The binder covers a largely greasy surface where helices meet the strands of a sheet, bordered by a proline-bearing loop and scattered charges. This surface belongs to a bacterial ABM domain-containing protein, and the binder is a nanobody.

Target sequence: MYLLQGKLLAKEGEREQLAAILLQAAALMEQAEGCRLYAVATQAADPYGVHITELWKDQSAHDASLNVAGVRELIMQAMPLLAEPPQKGQEYTVLGGLGI

Starting nanobody: DVQLVESGGGLVQPGGSLRLSCAASGFTFSDYFMGWFRQAPGKEREFIGAIWVDEDEAYYEVSEKGRFTISRDNSKNTLYLQMNSLRPEDTAVYYCAAFLIRSFINADLYWGQGTLVTVSS

Here is the predicted structure of the unmutated complex.
């Protein structure tokens, strides 16, 4: 399985709008082949960061999610809200666990 | 190695026009999402717009769409920014960017060194 964790950093005052875009992306992932978890989270003490944790069947399934209808448009809508451009998140080797 | 080289910057009078170019090498140009950003002195880098690998139209963040046009020529490995009706507030370093985007948090990012545009006041 493929585990990916990352953070997008919003401009001042834009975190909630950015989170709304990512929740729309999460809803689209219901239709994505091989998506097992797509969690969008914020921290009360950090008004800028939106965190995403993703679990996929494999990396190929994750990469194919870019072609799910609406995903590219959501990425473009998010771009102007970011204080920094998207970067590569952290990829993990899954050793096992509960719920996976 | 991936290289992005911007050109076409310079000094221009208000109301003038400039066409910026971004020459790409070291990768398959048609595989990359391409965009333009700018950074005015003392400000954060600002997204201008971008164009997806398989789209023939660009997405623009601001109302600059009426003044700025992004295009790409995959046969020349070149991204363009046409800027018209320039104003002093358009003075900035303009950056070309190439992204291999797989998802919101999985992108490989490359930047050019930037080209300075100065609109005289």
């Amino acid at each position: 399985m493929y585990l990916l964790q990352g953070k997008l950093l919003a401009k001042e005052g834009e975190r909630e709008q950015l989170a709304a875009i990512l929740l729309q992306a999460a809803a689209l992932m219901e239709q994505a082949e091989g998506c097992r978890l797509y969690a969008v989270a914020t921290q009360a003490a950090d008004p800028y960061g939106v965190h995403i944790t993703e679990l996929w069947k494999d990396q190929s399934a994750h990469d194919a999610s870019l072609n799910v209808a609406g995903v590219r448009e959501l990425i473009m809508q998010a771009m102007p809200l970011l204080a920094e451009p998207p970067q590569k998140g952290q990829e993990y080797t899954v050793l096992g666990g509960l719920g996976i | 190695d991936v290289q992005l080289v911007e050109s076409g910057g310079g000094l221009v009078q208000p109301g003038g026009s400039l066409r910026l170019s971004c020459a790409a090498s070291g990768f398959t140009f048609s595989d990359y999402f391409m965009g333009w950003f700018r950074q005015a002195p003392g400000k954060e880098r600002e997204f201008i717009g971008a164009i997806w690998v398989d789209e023939d139209e660009a997405y623009y963040e601001v109302s600059e769409k009426g003044r700025f046009t992004i295009s790409r020529d995959n046969s020349k490995n070149t991204l363009y920014l046409q800027m018209n009706s320039l104003r002093p507030e358009d003075t900035a370093v303009y950056y070309c960017a190439a992204f291999l985007i797989r998802s919101f948090i999985n992108a490989d990012l490359y930047w050019g060194q930037g080209t300075l545009v100065t609109v005289s006041s």

Every structure and outcome here comes from calculation rather than experiment. Residues are numbered sequentially along each chain, not by an antibody scheme. Each trial changes the working design, meaning the best nanobody so far.

What happens on changing aspartate 108 to alanine, at a CDR3 position that only grazes the target's Lys88? Predicted binding is essentially unchanged, and the working design stays. Alanine makes no lasting contact, so the aspartate probably contributes little here.

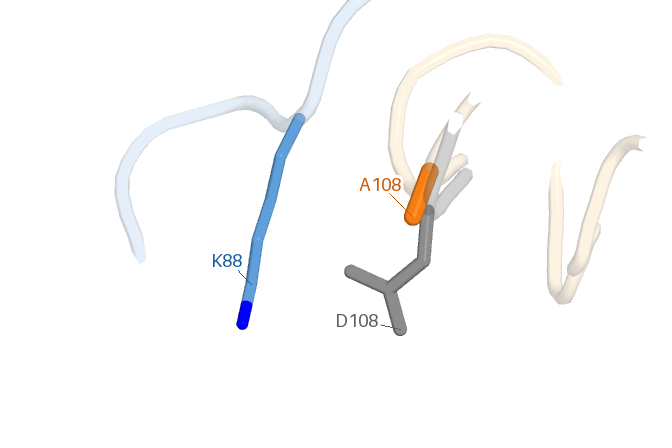
Aspartate 108 to alanine beside target Lys88, with the old side chain gray, the new one orange and the target blue. Only one of the repeated predictions is pictured each time, with dashes for its possible hydrogen bonds; the text counts only contacts that most of the models share.

What about two CDR2 changes, alanine 50 to glutamate and tryptophan 52 to tyrosine, where both old residues touch target Met76 and the tryptophan also meets Leu66 and Arg72? The calculation disfavors the pair. Glu50 lies against target Met79, Tyr52 misses Leu66, and binder Asp54 loses its salt bridge to target Arg72. Either the charge on a greasy patch or the smaller ring could be responsible.

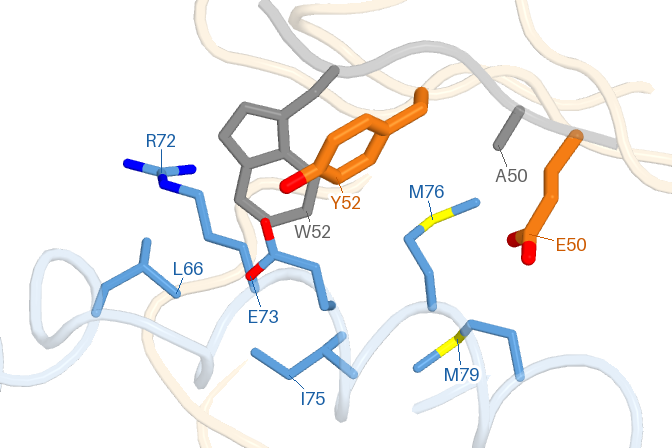
Alanine 50 to glutamate and tryptophan 52 to tyrosine, with target Leu66, Arg72, Met76 and Met79.

In CDR3, Phe104 nestles among target Leu8, Ile21, Leu22, Ala25, Leu74 and Ile75. How does phenylalanine 104 to valine fare? Predicted binding is reduced. Valine no longer reaches Ile21, Ala25 or Leu74, and likely leaves this hydrophobic pocket underfilled.

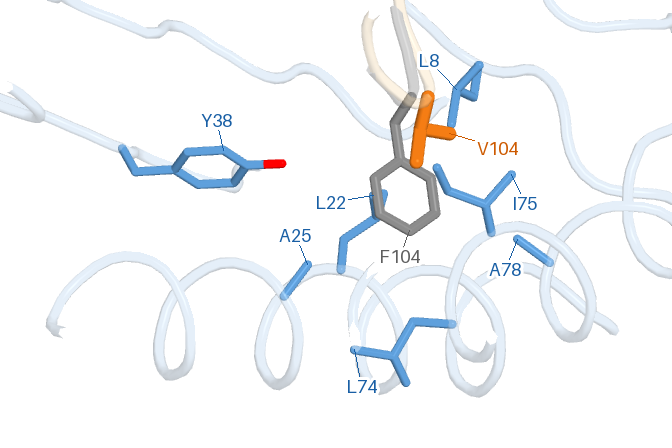
Phenylalanine 104 to valine among target Leu8, Leu22, Ala25, Leu74 and Ile75.

Next door, Ser103 hydrogen-bonds to target His62. What does serine 103 to threonine do? It is disfavored by the calculation. Threonine keeps the bond, while binder Ala107 slips off target Pro86; the contacts offer no clear explanation.

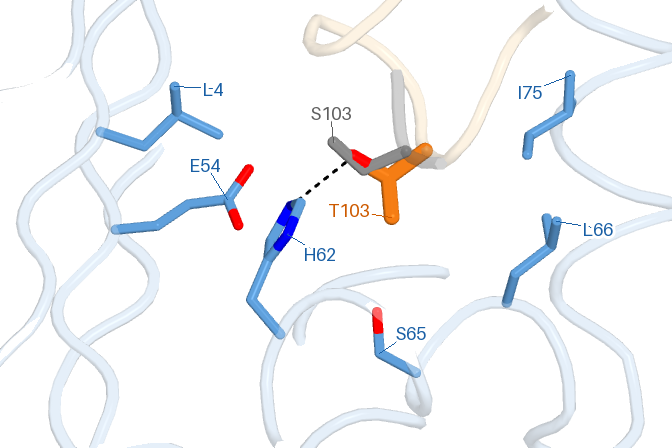
Serine 103 to threonine near target His62, Ser65 and Leu66.

What of arginine 102 to aspartate, where CDR3 brushes target His62, Asp63, Ser65 and Leu66? Predicted binding is sharply reduced. The nanobody can no longer be placed reliably, so its new contacts are unknown. Repulsion from target Asp63 is one possible cause.

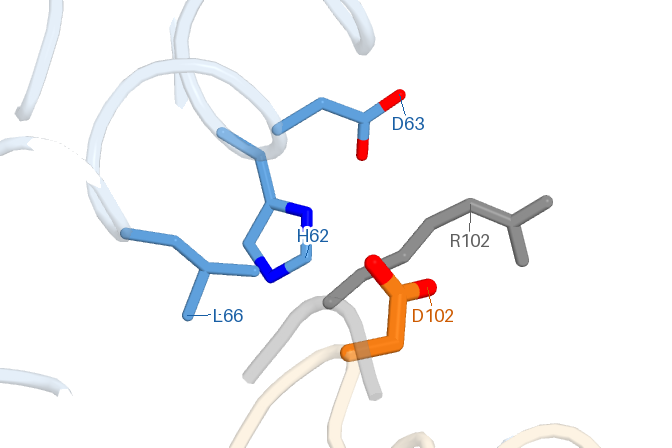
Arginine 102 to aspartate near target His62, Asp63 and Leu66.

Val53 in CDR2 has no settled contact, while Ala107 in CDR3 touches target Pro86 and bonds backbone to backbone with Lys88. How do valine 53 to glycine and alanine 107 to valine fare together? Predicted binding is greatly improved, and both enter the working design. Gly53 stays clear of the target, and Val107 rests on Pro86, its backbone bond absent from this model. Binder Trp52 gains target Ile75, while binder Glu55 and Asp108 form salt bridges to target Arg72 and Lys88, respectively. Glycine may let CDR2 settle and valine may cover the proline better, but their effects cannot be separated.

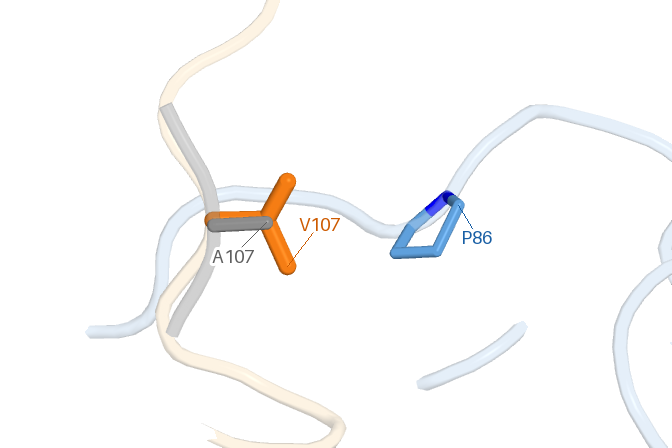
Alanine 107 to valine beside target Pro86.

What follows from aspartate 54 to arginine, where CDR2 forms a salt bridge with target Arg72? The calculation strongly disfavors it. Arg54 finds no stable partner, and binder Trp52 loses target Ile75. An attraction has probably become a repulsion.

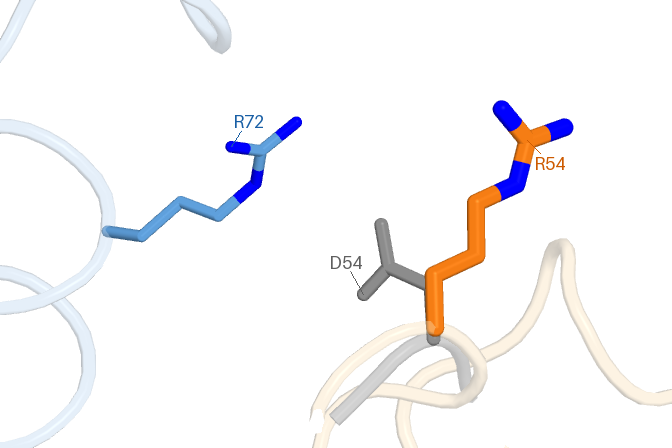
Aspartate 54 to arginine beside target Arg72.

Leu109 in CDR3 leans on target Pro85. Does leucine 109 to methionine make a difference? Predicted binding is reduced. Methionine extends to target Pro86 and Gln87 as well, but binder Phe99 loses target Met79. The wider reach may not repay that loss and the cost of ordering a flexible chain.

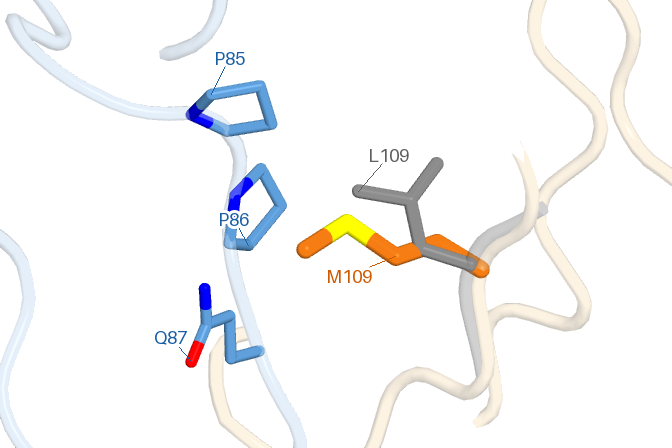
Leucine 109 to methionine along target Pro85, Pro86 and Gln87.

And phenylalanine 99 to methionine, at that CDR3 contact with target Met79? This is favored by the calculation and joins the working design. Met99 keeps the contact, while binder Phe37, Glu61 and Leu109 pick up target Met79, Pro80 and Gln87, respectively. A slimmer chain may let its neighbors approach more closely.

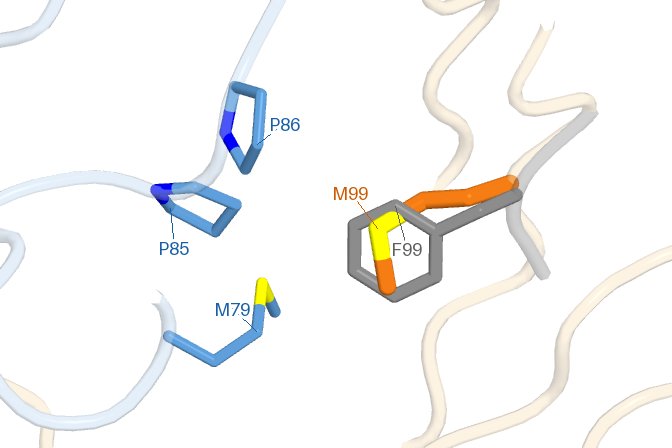
Phenylalanine 99 to methionine with target Met79, Pro85 and Pro86.

The binder's Trp52 now spans target Leu66, Arg72, Ile75 and Met76. What comes of tryptophan 52 to glutamate? Predicted binding is reduced. Glutamate only skims Arg72, and binder Asp54 and Glu55 both lose their salt bridges to it. A complementary charge seems a poor substitute for the broad ring.

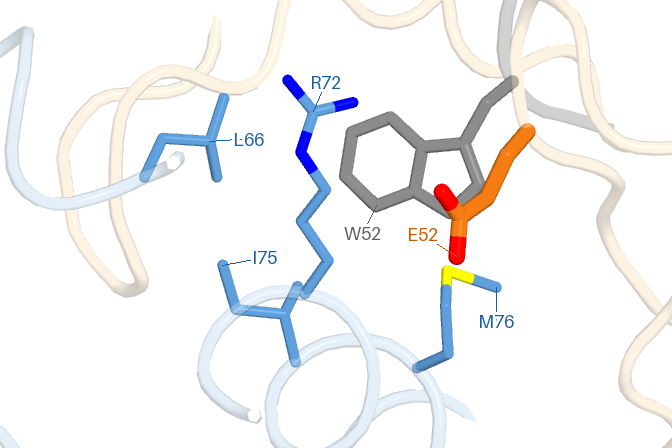
Tryptophan 52 to glutamate with target Leu66, Arg72, Ile75 and Met76.

What if tryptophan 52 to phenylalanine, on that same patch, accompanies valine 107 to proline, where valine now touches target Pro86 and Gln87 and bonds to the Lys88 backbone? The pair is strongly disfavored by the calculation. Phe52 retains only target Arg72 and Met76, and Pro107 only Pro86. Proline lacks the amide hydrogen needed to donate a backbone bond, and phenylalanine covers less surface, so either could contribute.

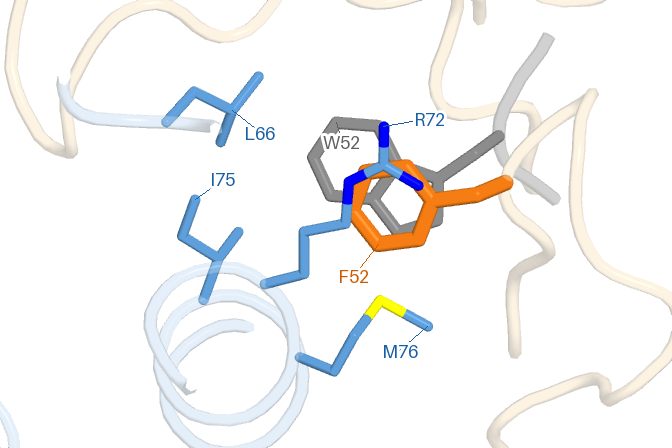
Tryptophan 52 to phenylalanine with target Leu66, Arg72, Ile75 and Met76.

How does tyrosine 59 to valine turn out, where CDR2 lies against target Met76? Predicted binding is improved, and the change is carried forward. Valine touches both Met76 and Pro80, and binder Glu61 gains a salt bridge to target Lys11, although the bridge from binder Glu55 to target Arg72 goes. The compact side chain may fit this helix more snugly.

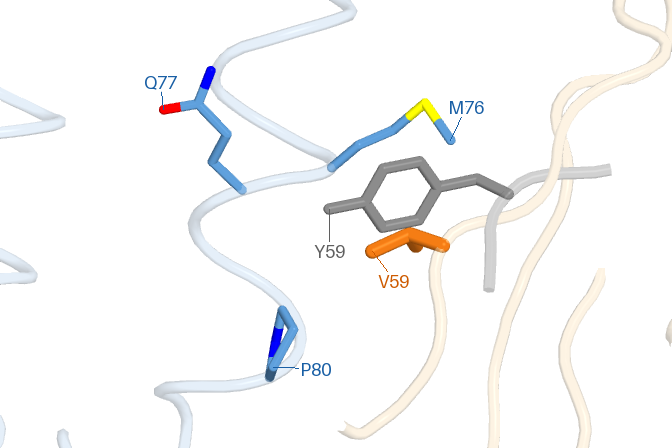
Tyrosine 59 to valine near target Met76, Gln77 and Pro80.

In CDR1, Phe33 covers target Met76 and Met79. What does phenylalanine 33 to threonine bring? Predicted binding is about the same, so phenylalanine stays. Threonine hardly reaches Met76, but contacts gained by binder Ala50, Trp52 and Glu55 may compensate.

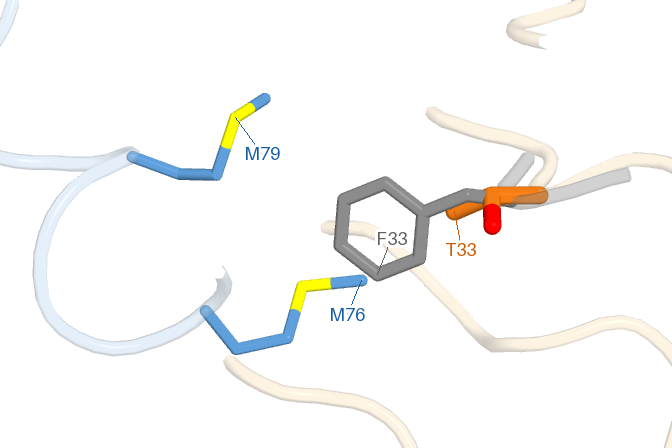
Phenylalanine 33 to threonine beside target Met76 and Met79.

What about alanine 50 to lysine, at the fringe of target Met76, together with phenylalanine 104 to valine in the hydrophobic pocket? Predicted binding is greatly reduced. Lys50 meets Met76, Val104 holds only target Leu8 and Leu22, and binder Asp54 loses its salt bridge. Valine was disfavored alone and probably explains part of the drop; lysine's share is uncertain.

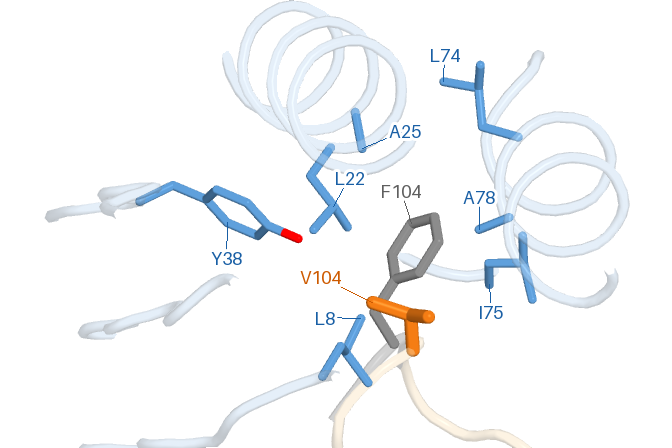
Phenylalanine 104 to valine among target Leu8, Leu22, Ala25, Leu74 and Ile75.

Binder Trp52 now touches target Arg72, Ile75 and Met76, and binder Val107 runs along target Pro86 to Lys88. How do tryptophan 52 to phenylalanine and valine 107 to leucine fare? The calculation heavily disfavors them. Phe52 keeps only Arg72, and Leu107 only Pro86, without the backbone bond. Leucine could donate that bond, so proline's chemistry cannot explain both pairings; poor fit at 107 or the shared smaller ring might.

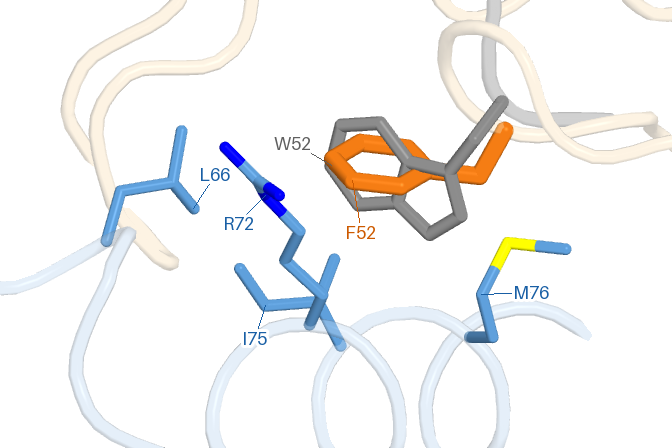
Tryptophan 52 to phenylalanine near target Arg72, Ile75 and Met76.

Binder Val59 sits on target Met76 and Pro80, while Ile105 in CDR3 lies across target strand residues Leu4, Gln5, Gly6, Leu8 and Ile52 and bonds to the Gly89 backbone. What results from valine 59 to tyrosine with isoleucine 105 to threonine? Predicted binding is reduced. Tyr59 hydrogen-bonds to the Met76 backbone but loses Pro80. Thr105 keeps its backbone bond and adds a hydrogen bond to target Glu54, but loses Leu4 and Gln5. The new bonds apparently fail to offset lost packing, though restoring tyrosine could explain the decline by itself.

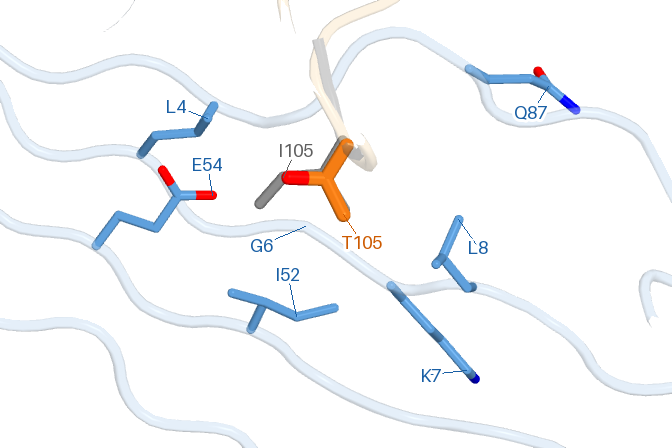
Isoleucine 105 to threonine with target Leu4, Gly6, Leu8, Ile52 and Glu54.

The best design overall carries valine 53 to glycine, tyrosine 59 to valine, phenylalanine 99 to methionine and alanine 107 to valine. Its predicted binding is greatly improved over the start, and its interface is modelled with confidence.

Final nanobody: DVQLVESGGGLVQPGGSLRLSCAASGFTFSDYFMGWFRQAPGKEREFIGAIWGDEDEAVYEVSEKGRFTISRDNSKNTLYLQMNSLRPEDTAVYYCAAMLIRSFINVDLYWGQGTLVTVSS

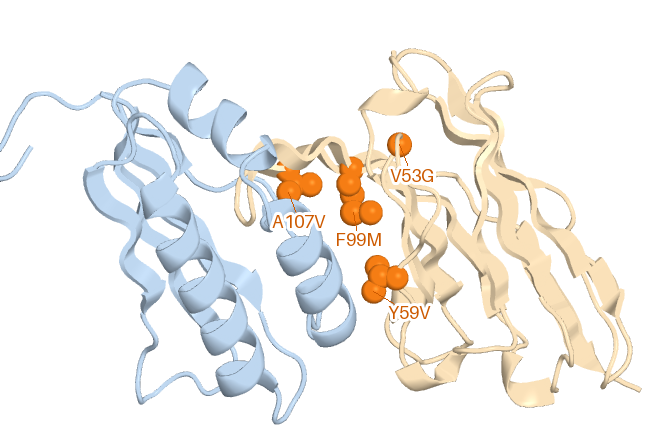
The final complex, with the target pale blue, the binder pale orange and side chains that differ from the start as orange spheres.

Against this target, the predictions favor a CDR3 with a large aromatic side chain at 104 filling the hydrophobic pocket, preceded by arginine at 102 and serine at 103. The best design also lays Ile105 and Val107 along the target with backbone hydrogen bonds, though neither position was varied alone. In CDR2, the predictions favor a broad tryptophan at 52 and a negative charge at 54 facing target Arg72. Around target Met76, Met79 and Pro80, they prefer valine at binder position 59 and methionine at 99 to the original rings. They argue against shrinking binder residues 52 or 104, reversing the charge at 54 or 102, branching the side chain at 103, and trading leucine for methionine at 109.